# Antibody substitutions against A-type ATP synthase subunit F

The target is subunit F of an archaeal A-type ATP synthase.

Target sequence: MAGMEIVAIGDRDTVIGFKLAGVSSAFEVDDPESAKRILKDVFQMQNVGVVIITEKLADQIRAFIERLTESADLPILIEVPDKTGPKGGPDPIQALIKKAVGIEIKI

Starting antibody Fv (heavy chain H: and light chain L:, each numbered sequentially; target residues take no prefix): VH: EVQLQQFGAELVKPGASVKISCKASGYTSPLDTIDWVKQSHGKSLEWIGDIDLGDGDTVYNQKFKGKATLTVDKSSSTAYMELRSLTSEDTAIYYCARREGNALYHWGQGTSVTVSS VL: DIVMTQSPSSLSVSAGEKVTMSCKSSQSDSNSDFLAKFLAWYQQKPGQPPKLLISGASNRASGVPDRFTGSGSGTDFTLTISSVQAEDLAVYYCQNAFGDSKTFGAGTKLELK

Here is the predicted structure of the unmutated complex.
């Protein structure tokens, strides 16, 4: 492996969930301009394979994300819903992280 | 192999403007930026801002808004920084550096700007 | 604005000795683990531009000798040189490379006796 890391960006509850699922590089952000700065910096890092962002933030910066992901092969950007928490099932954030990492490795 | 070419010295009068260049070669990523850093004599480093070589998008340190303007010429892979309304406090070495996300991996040799009274 | 505080301001040691220098960030703890990914150390020898030593608090840049070790987390970071060599005479700067201020510390000057 090329030392791939996962970075997550979202609200407080989502960040807590990412950290519990093993994503230690999770940044709490609440405004679109901060999200754009973080994404720009993270997409320029050499060792990041996956970026996870909440849909609420992504929708506010849709045009920026489209430009960003058109110009780069890695990292893969994954959007997740911001939730108050699932009930009765496996941790969906952890499942999404595993799926994203598996998809990148197989490809 | 990334290389950043800067030219050595500018002597300018107070109140004038100066435009200094940083020619980049050896691209490794389309998202790379050129960052500009000020170093006054015997003092620490101050980050001025950065510019995306591909689309010209800029981020400025609030301290340098109104003082510095960053531009890029895509056809020559050259970044420019213009400093306006020069005073003796602008006398410094100005470095360009190529940022790869979380650090400044490659540095130019610096351009010395001297504002003579 | 985030302030990066380096200590000590200067060190004078003999060749072969171990040195440790500190870099502390004023950043709040809520995002400190993420922000450590943007902590960098630079070496600047007289008359030269800075040179990257450490990125992401602990990742040695290509070509940097093993004697240089970055460590720390949260808001407290350390650069250690396990056995100082003559060519290590320099000023060492830390930087928070995140955000729109991207602040450097004031530097720690390393001198040999």
């Amino acid at each position: 492996m090329a030392g791939m890391e996962i970075v997550a960006i979202g609200d407080r509850d989502t960040v807590i969930g990412f950290k519990l699922a093993g994503v230690s590089s999770a940044f709490e952000v609440d405004d679109p301009e901060s999200a754009k700065r973080i994404l720009k910096d993270v997409f320029q890092m050499q060792n990041v394979g996956v970026v996870i962002i909440t849909e609420k933030l992504a929708d506010q910066i849709r045009a920026f994300i489209e430009r960003l992901t058109e110009s780069a092969d890695l990292p893969i950007l994954i959007e997740v819903p911001d939730k108050t928490g699932p009930k009765g099932g496996p941790d969906p954030i952890q499942a999404l992280i595993k799926k994203a990492v598996g998809i990148e490795i197989k490809i | 192999e990334v290389q950043l070419q800067q030219f050595g010295a500018e002597l300018v009068k107070p109140g004038a403007s100066v435009k200094i260049s940083c020619k980049a070669s050896g691209y490794t990523s389309p998202l790379d930026t050129i960052d500009w850093v000020k170093q006054s004599h015997g003092k620490s480093l101050e980050w001025i801002g950065d510019i995306d070589l591909g689309d010209g998008d800029t981020v400025y340190n609030q301290k340098f808004k109104g003082k510095a303007t960053l531009t890029v010429d895509k056809s020559s892979s050259t970044a420019y920084m213009e400093l306006r309304s020069l005073t003796s406090e602008d006398t410094a070495i100005y470095y360009c550096a190529r940022r790869e996300g979380n650090a400044l991996y490659h540095w130019g040799q610096g351009t010395s700007v001297t504002v003579s009274s | 604005d985030i302030v990066m505080t380096q200590s000590p301001s200067s060190l004078s040691v003999s060749a072969g000795e171990k040195v440790t220098m500190s870099c502390k960030s004023s950043q709040s703890d809520s995002n400190s683990d993420f922000l450590a990914k943007f902590l960098a150390w630079y070496q600047q020898k007289p008359g030269q531009p800075p040179k990257l030593l450490i990125s992401g608090a602990s990742n040695r840049a290509s070509g940097v000798p093993d004697r240089f070790t970055g460590s720390g987390s949260g808001t407290d970071f350390t650069l250690t040189i396990s056995s100082v060599q003559a060519e290590d005479l320099a000023v060492y700067y830390c930087q928070n490379a995140f955000g729109d201020s991207k602040t450097f510390g004031a530097g720690t000057k390393l001198e040999l006796k």

All structures and binding effects described here are predicted by computation, and none is measured.

## 1. H:P30L

H:P30L in CDR-H1 leaves predicted binding essentially unchanged, so the starting design remains the parent sequence. Proline only grazes S71, and leucine grazes R67 as well without settling against either. Elsewhere, the salt bridge from L:K102 to D41 disappears.

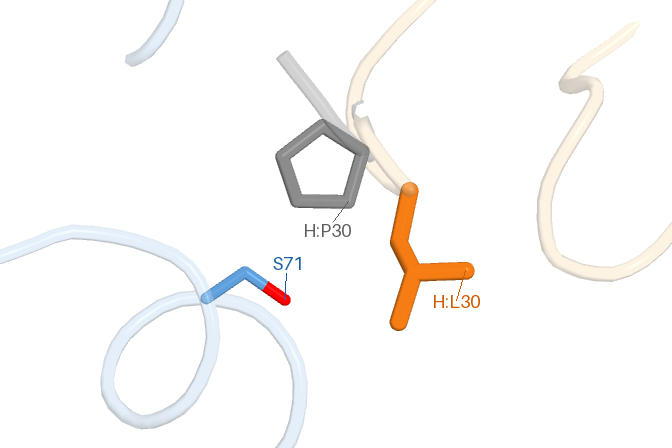
H:P30L beside target S71, with the old binder overlaid on the new pose, the old side chain gray, the new one orange and the target blue. Here and below, any dashes link polar atoms that lie close in one sampled model; the text counts only contacts that most of the models share.

## 2. L:N31L

With L:N31L in CDR-L1, predicted affinity falls, and the substitution is dropped. Asparagine rests against F27 on a target strand. Leucine keeps that contact and adds S25, while L:D100 gains a salt bridge to R37. These gains do not explain the decline, though the polar amide may suit this site better than a hydrocarbon.

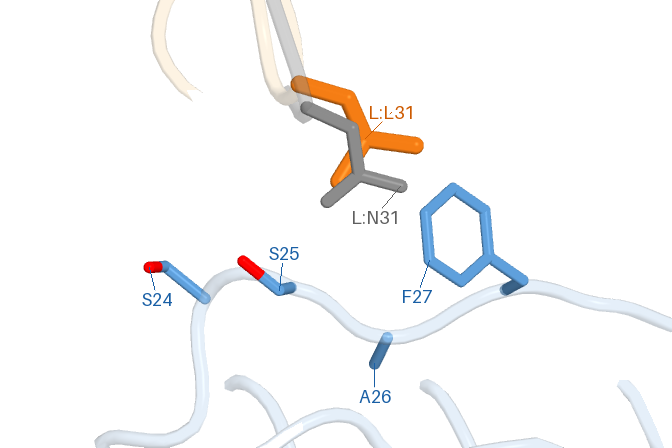
L:N31L near target S24, S25, A26 and F27, with the old binder overlaid on the new pose.

## 3. L:N31Y

The L:N31Y mutant ranks worse than the parent sequence, and asparagine stays. Tyrosine also lies against F27, but neighboring L:L35 loses its contact with that ring. L:K37 gains a packing contact with E5, and the L:D100 bridge to R37 appears again. Together with the leucine result, this suggests that the site prefers a compact polar residue.

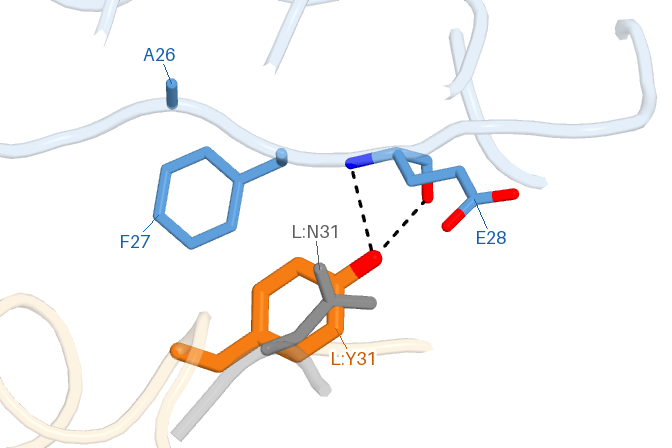
L:N31Y near target A26, F27 and E28.

## 4. H:G101N

Predicted binding is stronger with H:G101N in CDR-H3, and this mutant becomes the parent sequence. Glycine brushes Q44, whereas asparagine makes no consistent target contact in this model.

The gains lie elsewhere: H:T33 hydrogen-bonds to Q44, H:D50 meets K40, and H:D57 meets R67, although H:L31 loses its backbone hydrogen bond to Q44. The benefit therefore seems indirect. Replacing a flexible glycine may change how the heavy-chain loops sit on the target helices.

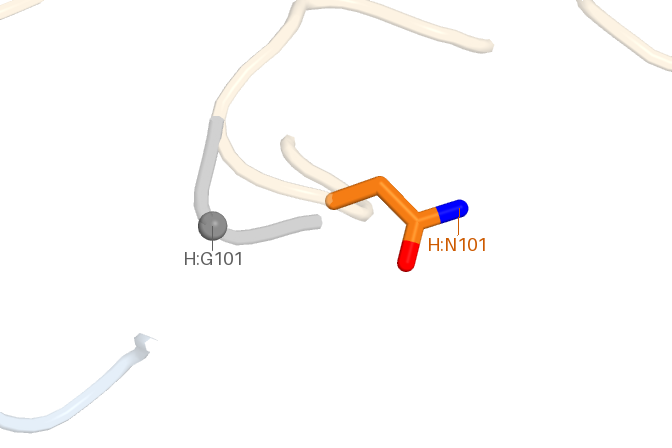
H:G101N with the old binder overlaid on the new pose and no target residue close enough to draw.

## 5. L:K102N

L:K102N in CDR-L3 weakens predicted binding and is not kept. Lysine forms a salt bridge with D41, while the shorter, neutral asparagine only skims R37.

The heavy chain gains salt bridges from H:D50 to R37 and H:D55 to R67, plus a backbone hydrogen bond from H:Y60 to E33. However, it loses the contacts that arrived with H:G101N. Both this rearrangement and the missing charge opposite D41 may contribute.

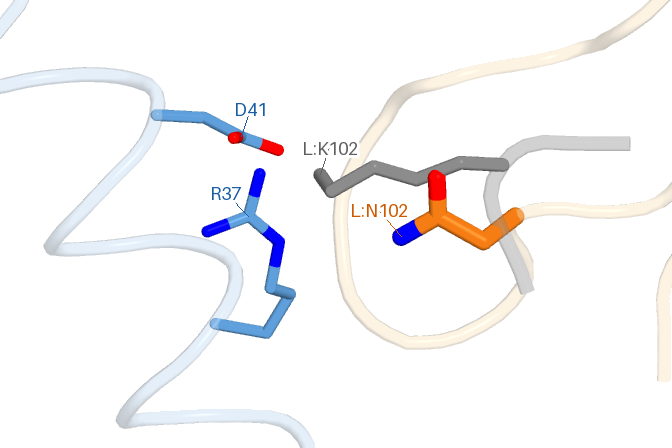
L:K102N near target R37 and D41.

## 6. H:V59F

H:V59F in CDR-H2 raises predicted affinity and joins H:G101N in the parent sequence. Valine touches R37 and F64, and phenylalanine extends that contact to K36 and K40. Lysine and arginine have long hydrocarbon stems beneath their charged tips, so together with F64 they plausibly offer a good surface for a broad nonpolar ring.

Nearby, H:D50 switches its salt bridge from K40 to R37, and H:W47 loses contact with R37. The mutant ranks better even though R37 now lies near the positive charges of H:R99 and L:K102.

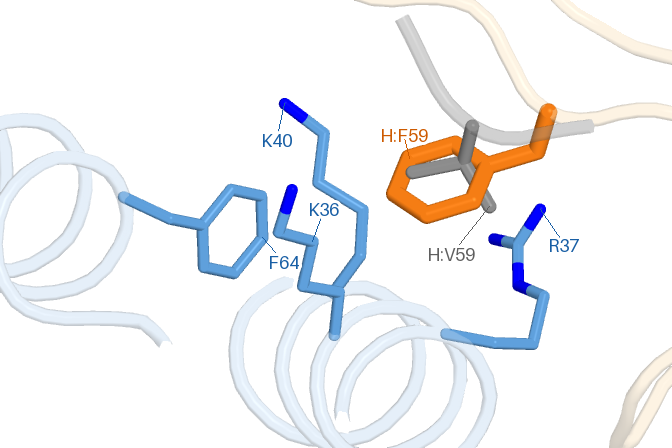
H:V59F among target K36, R37, K40 and F64.

## 7. H:T33P

The ranking holds level with H:T33P in CDR-H1, and the parent sequence keeps threonine. Proline cannot reproduce the threonine hydrogen bond to Q44 and makes only marginal contact there. The backbone of H:N102 bonds to Q44 instead, which may compensate.

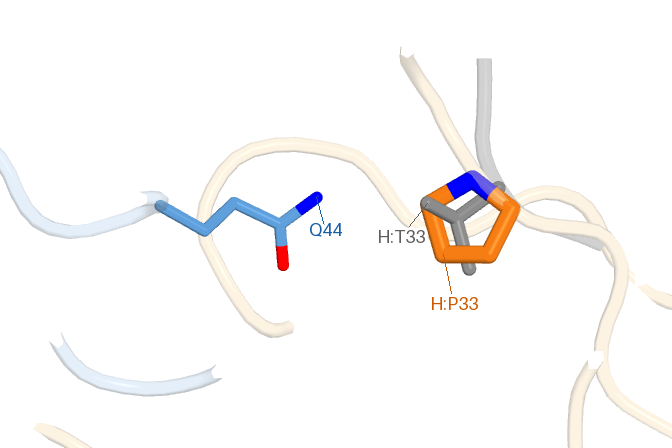
H:T33P beside target Q44.

## 8. L:D100N

Predicted affinity is about the same for L:D100N in CDR-L3, so it is not carried forward. Aspartate hydrogen-bonds to S34, while asparagine leans against R37. One contact replaces another, and the negative charge appears dispensable here.

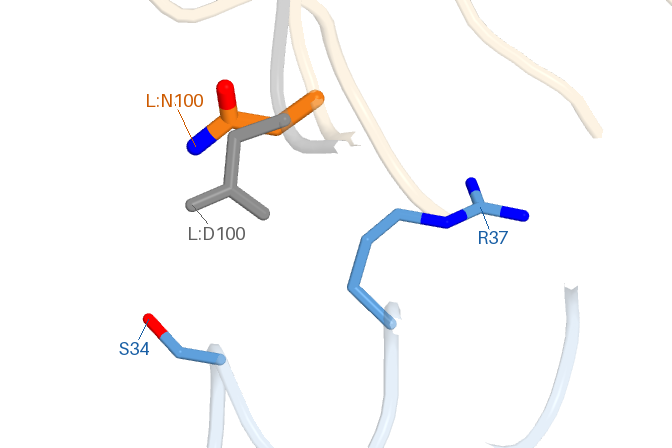
L:D100N near target S34 and R37.

## 9. H:D57V

The H:D57V mutant, altered in CDR-H2, ranks better and becomes the parent sequence. Aspartate forms a salt bridge with R67. Valine gives this up and sits against F64, the ring that H:F59 also touches. An exposed salt bridge competes with water, so covering more of this hydrophobic patch may be worth more.

In CDR-H1, H:L31 gains contact with F43 and backbone hydrogen bonds to K40 and Q44, while H:T33 loses its bond to Q44. This reseating may account for part of the gain.

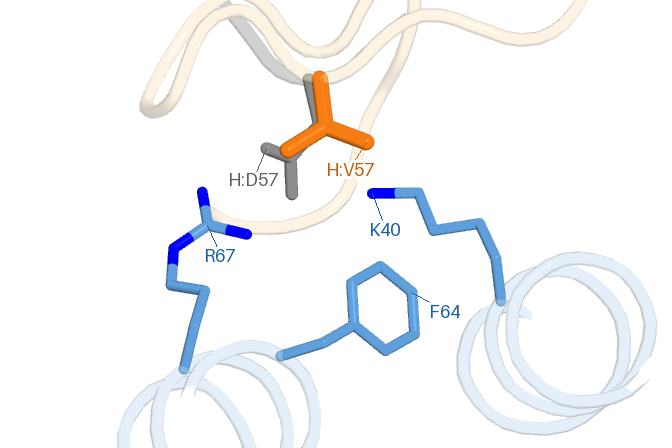
H:D57V near target K40, F64 and R67.

## 10. H:F59H

Predicted binding is much weaker with H:F59H, and phenylalanine is retained. Histidine still touches K36 and R37 but loses K40 and F64. H:L31 also leaves S71, and the salt bridge from H:R99 to D41 breaks. The smaller, more polar ring seems a poor partner for the hydrophobic patch.

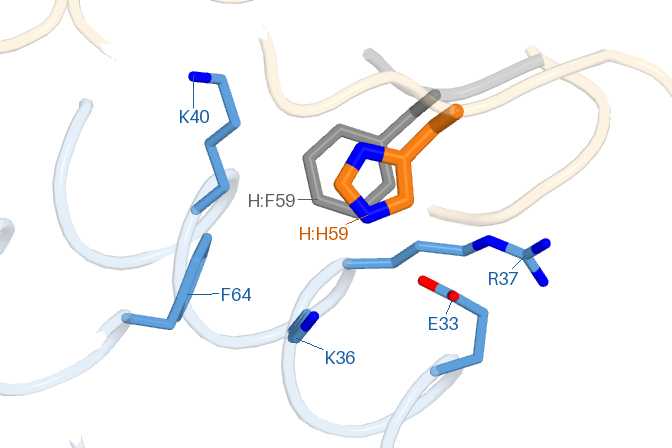
H:F59H near target E33, K36, R37, K40 and F64.

## 11. L:F98H

L:F98H in CDR-L3 ranks far worse and is discarded. Phenylalanine lies against F27, I38 and D41, spanning a strand and a helix. Histidine stays with D41 and hydrogen-bonds to it, but abandons the hydrophobic F27 and I38. H:L31 also loses F43 and its backbone bonds to K40 and Q44. The new polar bond appears to be poor compensation for the lost nonpolar contact.

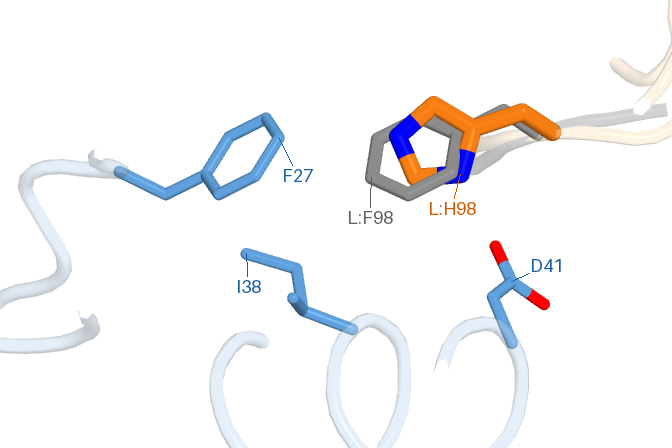
L:F98H near target F27, I38 and D41.

## 12. H:D52Y

Predicted affinity falls with H:D52Y in CDR-H2, so the parent sequence stands. Aspartate forms salt bridges with K40 and R67. Tyrosine touches the same residues but cannot balance their charge.

H:D50 shifts its bridge from R37 to K40, and potentially repulsive pairs appear, H:K65 with R37 and H:R99 with K40. H:L31 loses F43 and its backbone bond to K40. Unlike H:57, this position seems to need its acid.

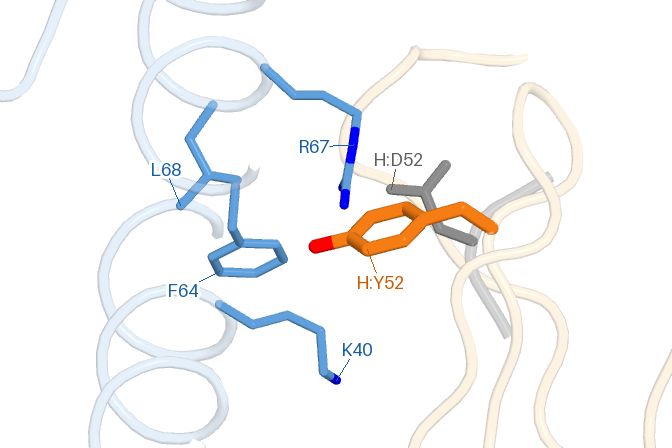
H:D52Y near target K40, F64, R67 and L68.

## 13. H:F59Y

H:F59Y sharply lowers predicted affinity and is set aside. Tyrosine adds only a hydroxyl, yet like histidine it keeps K36 and R37 while losing K40 and F64. H:L31 loses S71 and its backbone bond to K40, and H:D52 no longer bridges to R67.

Aromaticity alone is therefore not enough. Valine and phenylalanine both reach F64 and neither polar ring does, which suggests that the site wants a purely nonpolar side chain.

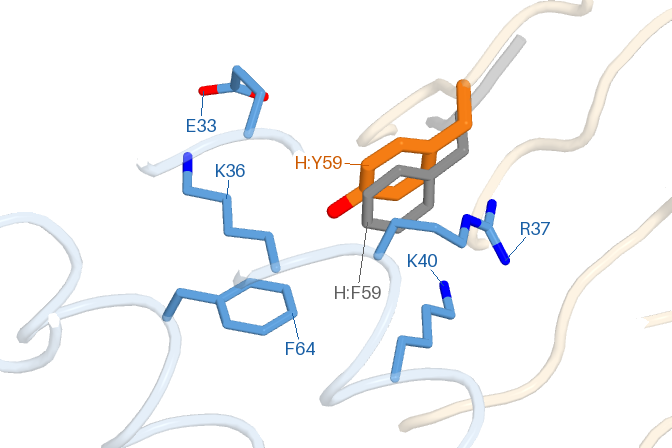
H:F59Y near target E33, K36, R37, K40 and F64.

## 14. L:A97I

The L:A97I mutant, altered in CDR-L3, ranks worse, and alanine stays. Both side chains make only glancing contact with D41, and the one loss elsewhere is the backbone bond from H:L31 to K40. The contacts explain little, though a branched side chain might disturb the loop next to L:F98.

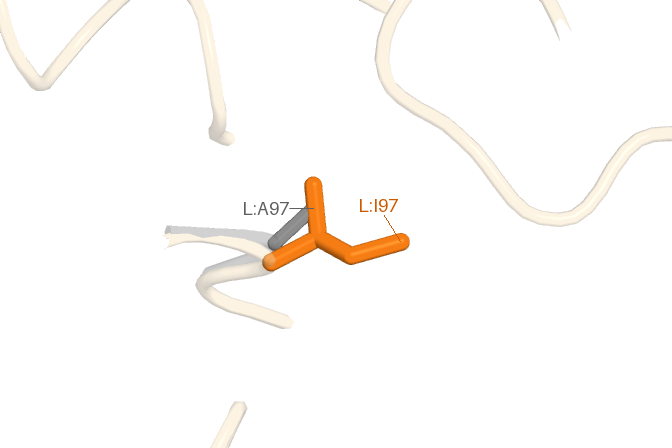
L:A97I, with no target residue close enough to draw.

## 15. L:F98K

With L:F98K, predicted binding is far weaker, and the parent sequence is unchanged. Lysine keeps contact with F27 but loses I38 and D41, forming no salt bridge with the nearby acid. As with histidine here, H:L31 loses F43 and its backbone bonds to K40 and Q44. Both replacements lose I38, suggesting that a broad hydrophobic ring at this site helps seat the whole Fv.

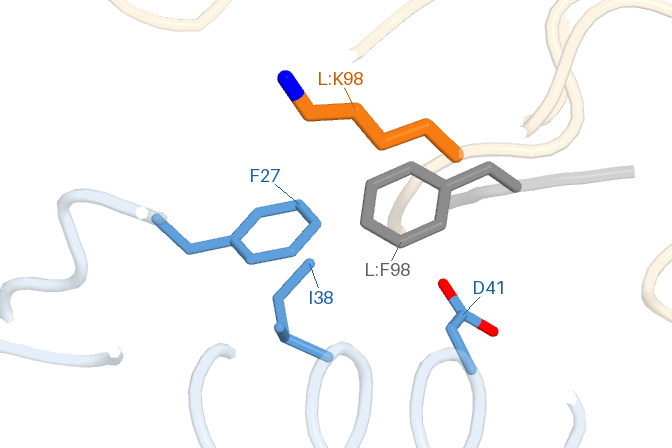
L:F98K near target F27, I38 and D41.

## 16. H:N101R

H:N101R makes no clear difference to the ranking and is not adopted. In the current parent sequence, asparagine rests against Q46 in a target loop, and arginine does the same. That such different side chains perform alike fits the idea that the earlier gain came from replacing glycine.

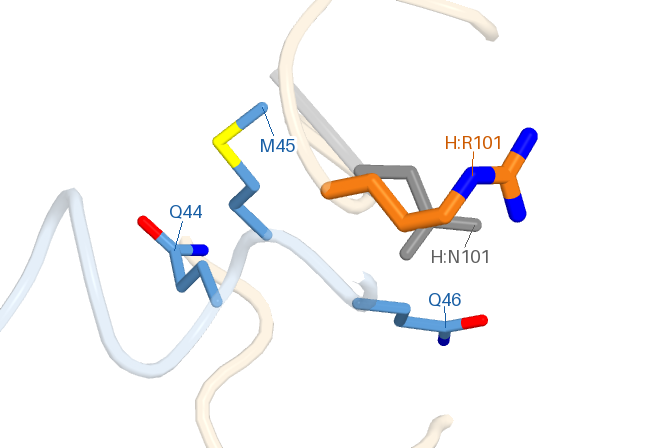
H:N101R near target Q44, M45 and Q46.

## 17. L:F38Y

Predicted binding holds steady with L:F38Y in CDR-L1, and phenylalanine remains. Both rings lie against D41 and M45, and tyrosine adds a hydrogen bond to the D41 backbone. The hydroxyl is tolerated here, but its bond may only repay the cost of shedding water.

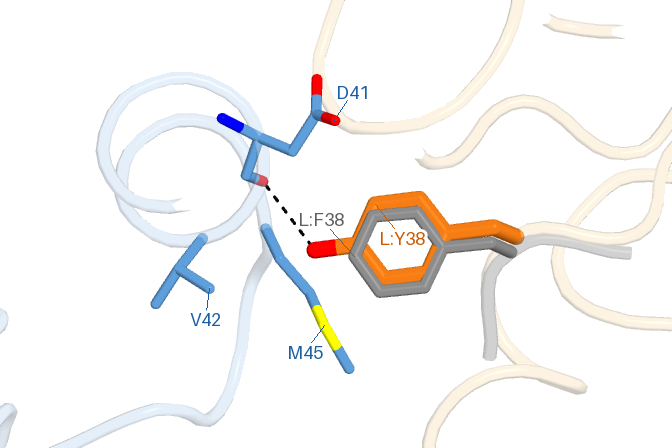
L:F38Y near target D41, V42 and M45.

## 18. L:A97N

L:A97N ranks on a par with the parent sequence and is not kept. Asparagine, like alanine, only brushes D41. Its tolerance suggests that the isoleucine penalty reflects shape or hydrophobicity more than simply being larger than alanine.

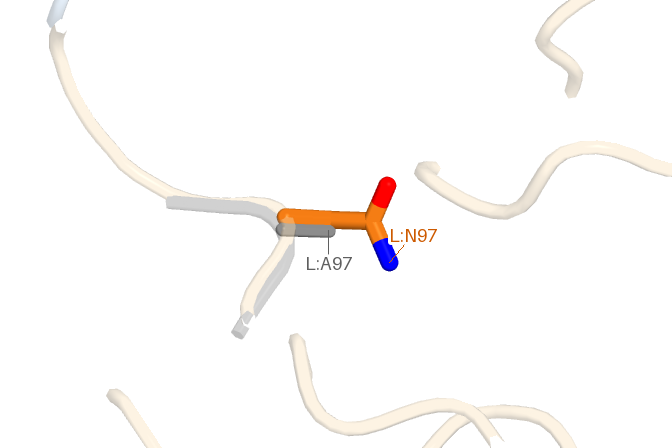
L:A97N, with no target residue close enough to draw.

## The resulting design

The best design is mutant 9, which carries H:D57V, H:V59F and H:G101N with the original light chain. It ranks far better than the start, and its interface is predicted with confidence.

Final sequence: VH: EVQLQQFGAELVKPGASVKISCKASGYTSPLDTIDWVKQSHGKSLEWIGDIDLGDGVTFYNQKFKGKATLTVDKSSSTAYMELRSLTSEDTAIYYCARRENNALYHWGQGTSVTVSS VL: DIVMTQSPSSLSVSAGEKVTMSCKSSQSDSNSDFLAKFLAWYQQKPGQPPKLLISGASNRASGVPDRFTGSGSGTDFTLTISSVQAEDLAVYYCQNAFGDSKTFGAGTKLELK

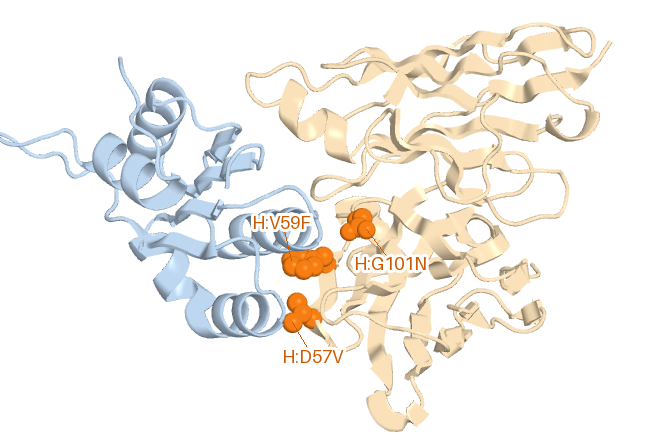
The final complex, with the target pale blue, the binder pale orange and the side chains that differ from the start as orange spheres.

## What the target wants from a binder

The predictions favor nonpolar side chains on two patches. H:F59 and H:V57 cover F64, with H:F59 also reaching K36, R37 and K40, while L:F98 spans F27 and I38. These phenylalanines are the most sensitive positions tested: histidine or tyrosine at H:59, and histidine or lysine at L:98, greatly weaken predicted binding.

Around these patches, the models favor complementary charges, with aspartate at H:52 between K40 and R67 and lysine at L:102 opposite D41. H:D50, H:D55 and H:R99 add salt bridges to R37, R67 and D41, respectively. H:L31 lies against F43, L68 and S71 and bonds through its backbone to K40 and Q44, while L:F34 covers the strand surface around V7 and F27. These supporting positions are not tested by substitution.

At the margins, the predictions favor asparagine at L:31, alanine or asparagine at L:97, and asparagine or arginine over glycine at H:101. They argue against leucine or tyrosine at L:31, isoleucine at L:97, and giving up hydrophobic contact at the two patches for a polar group.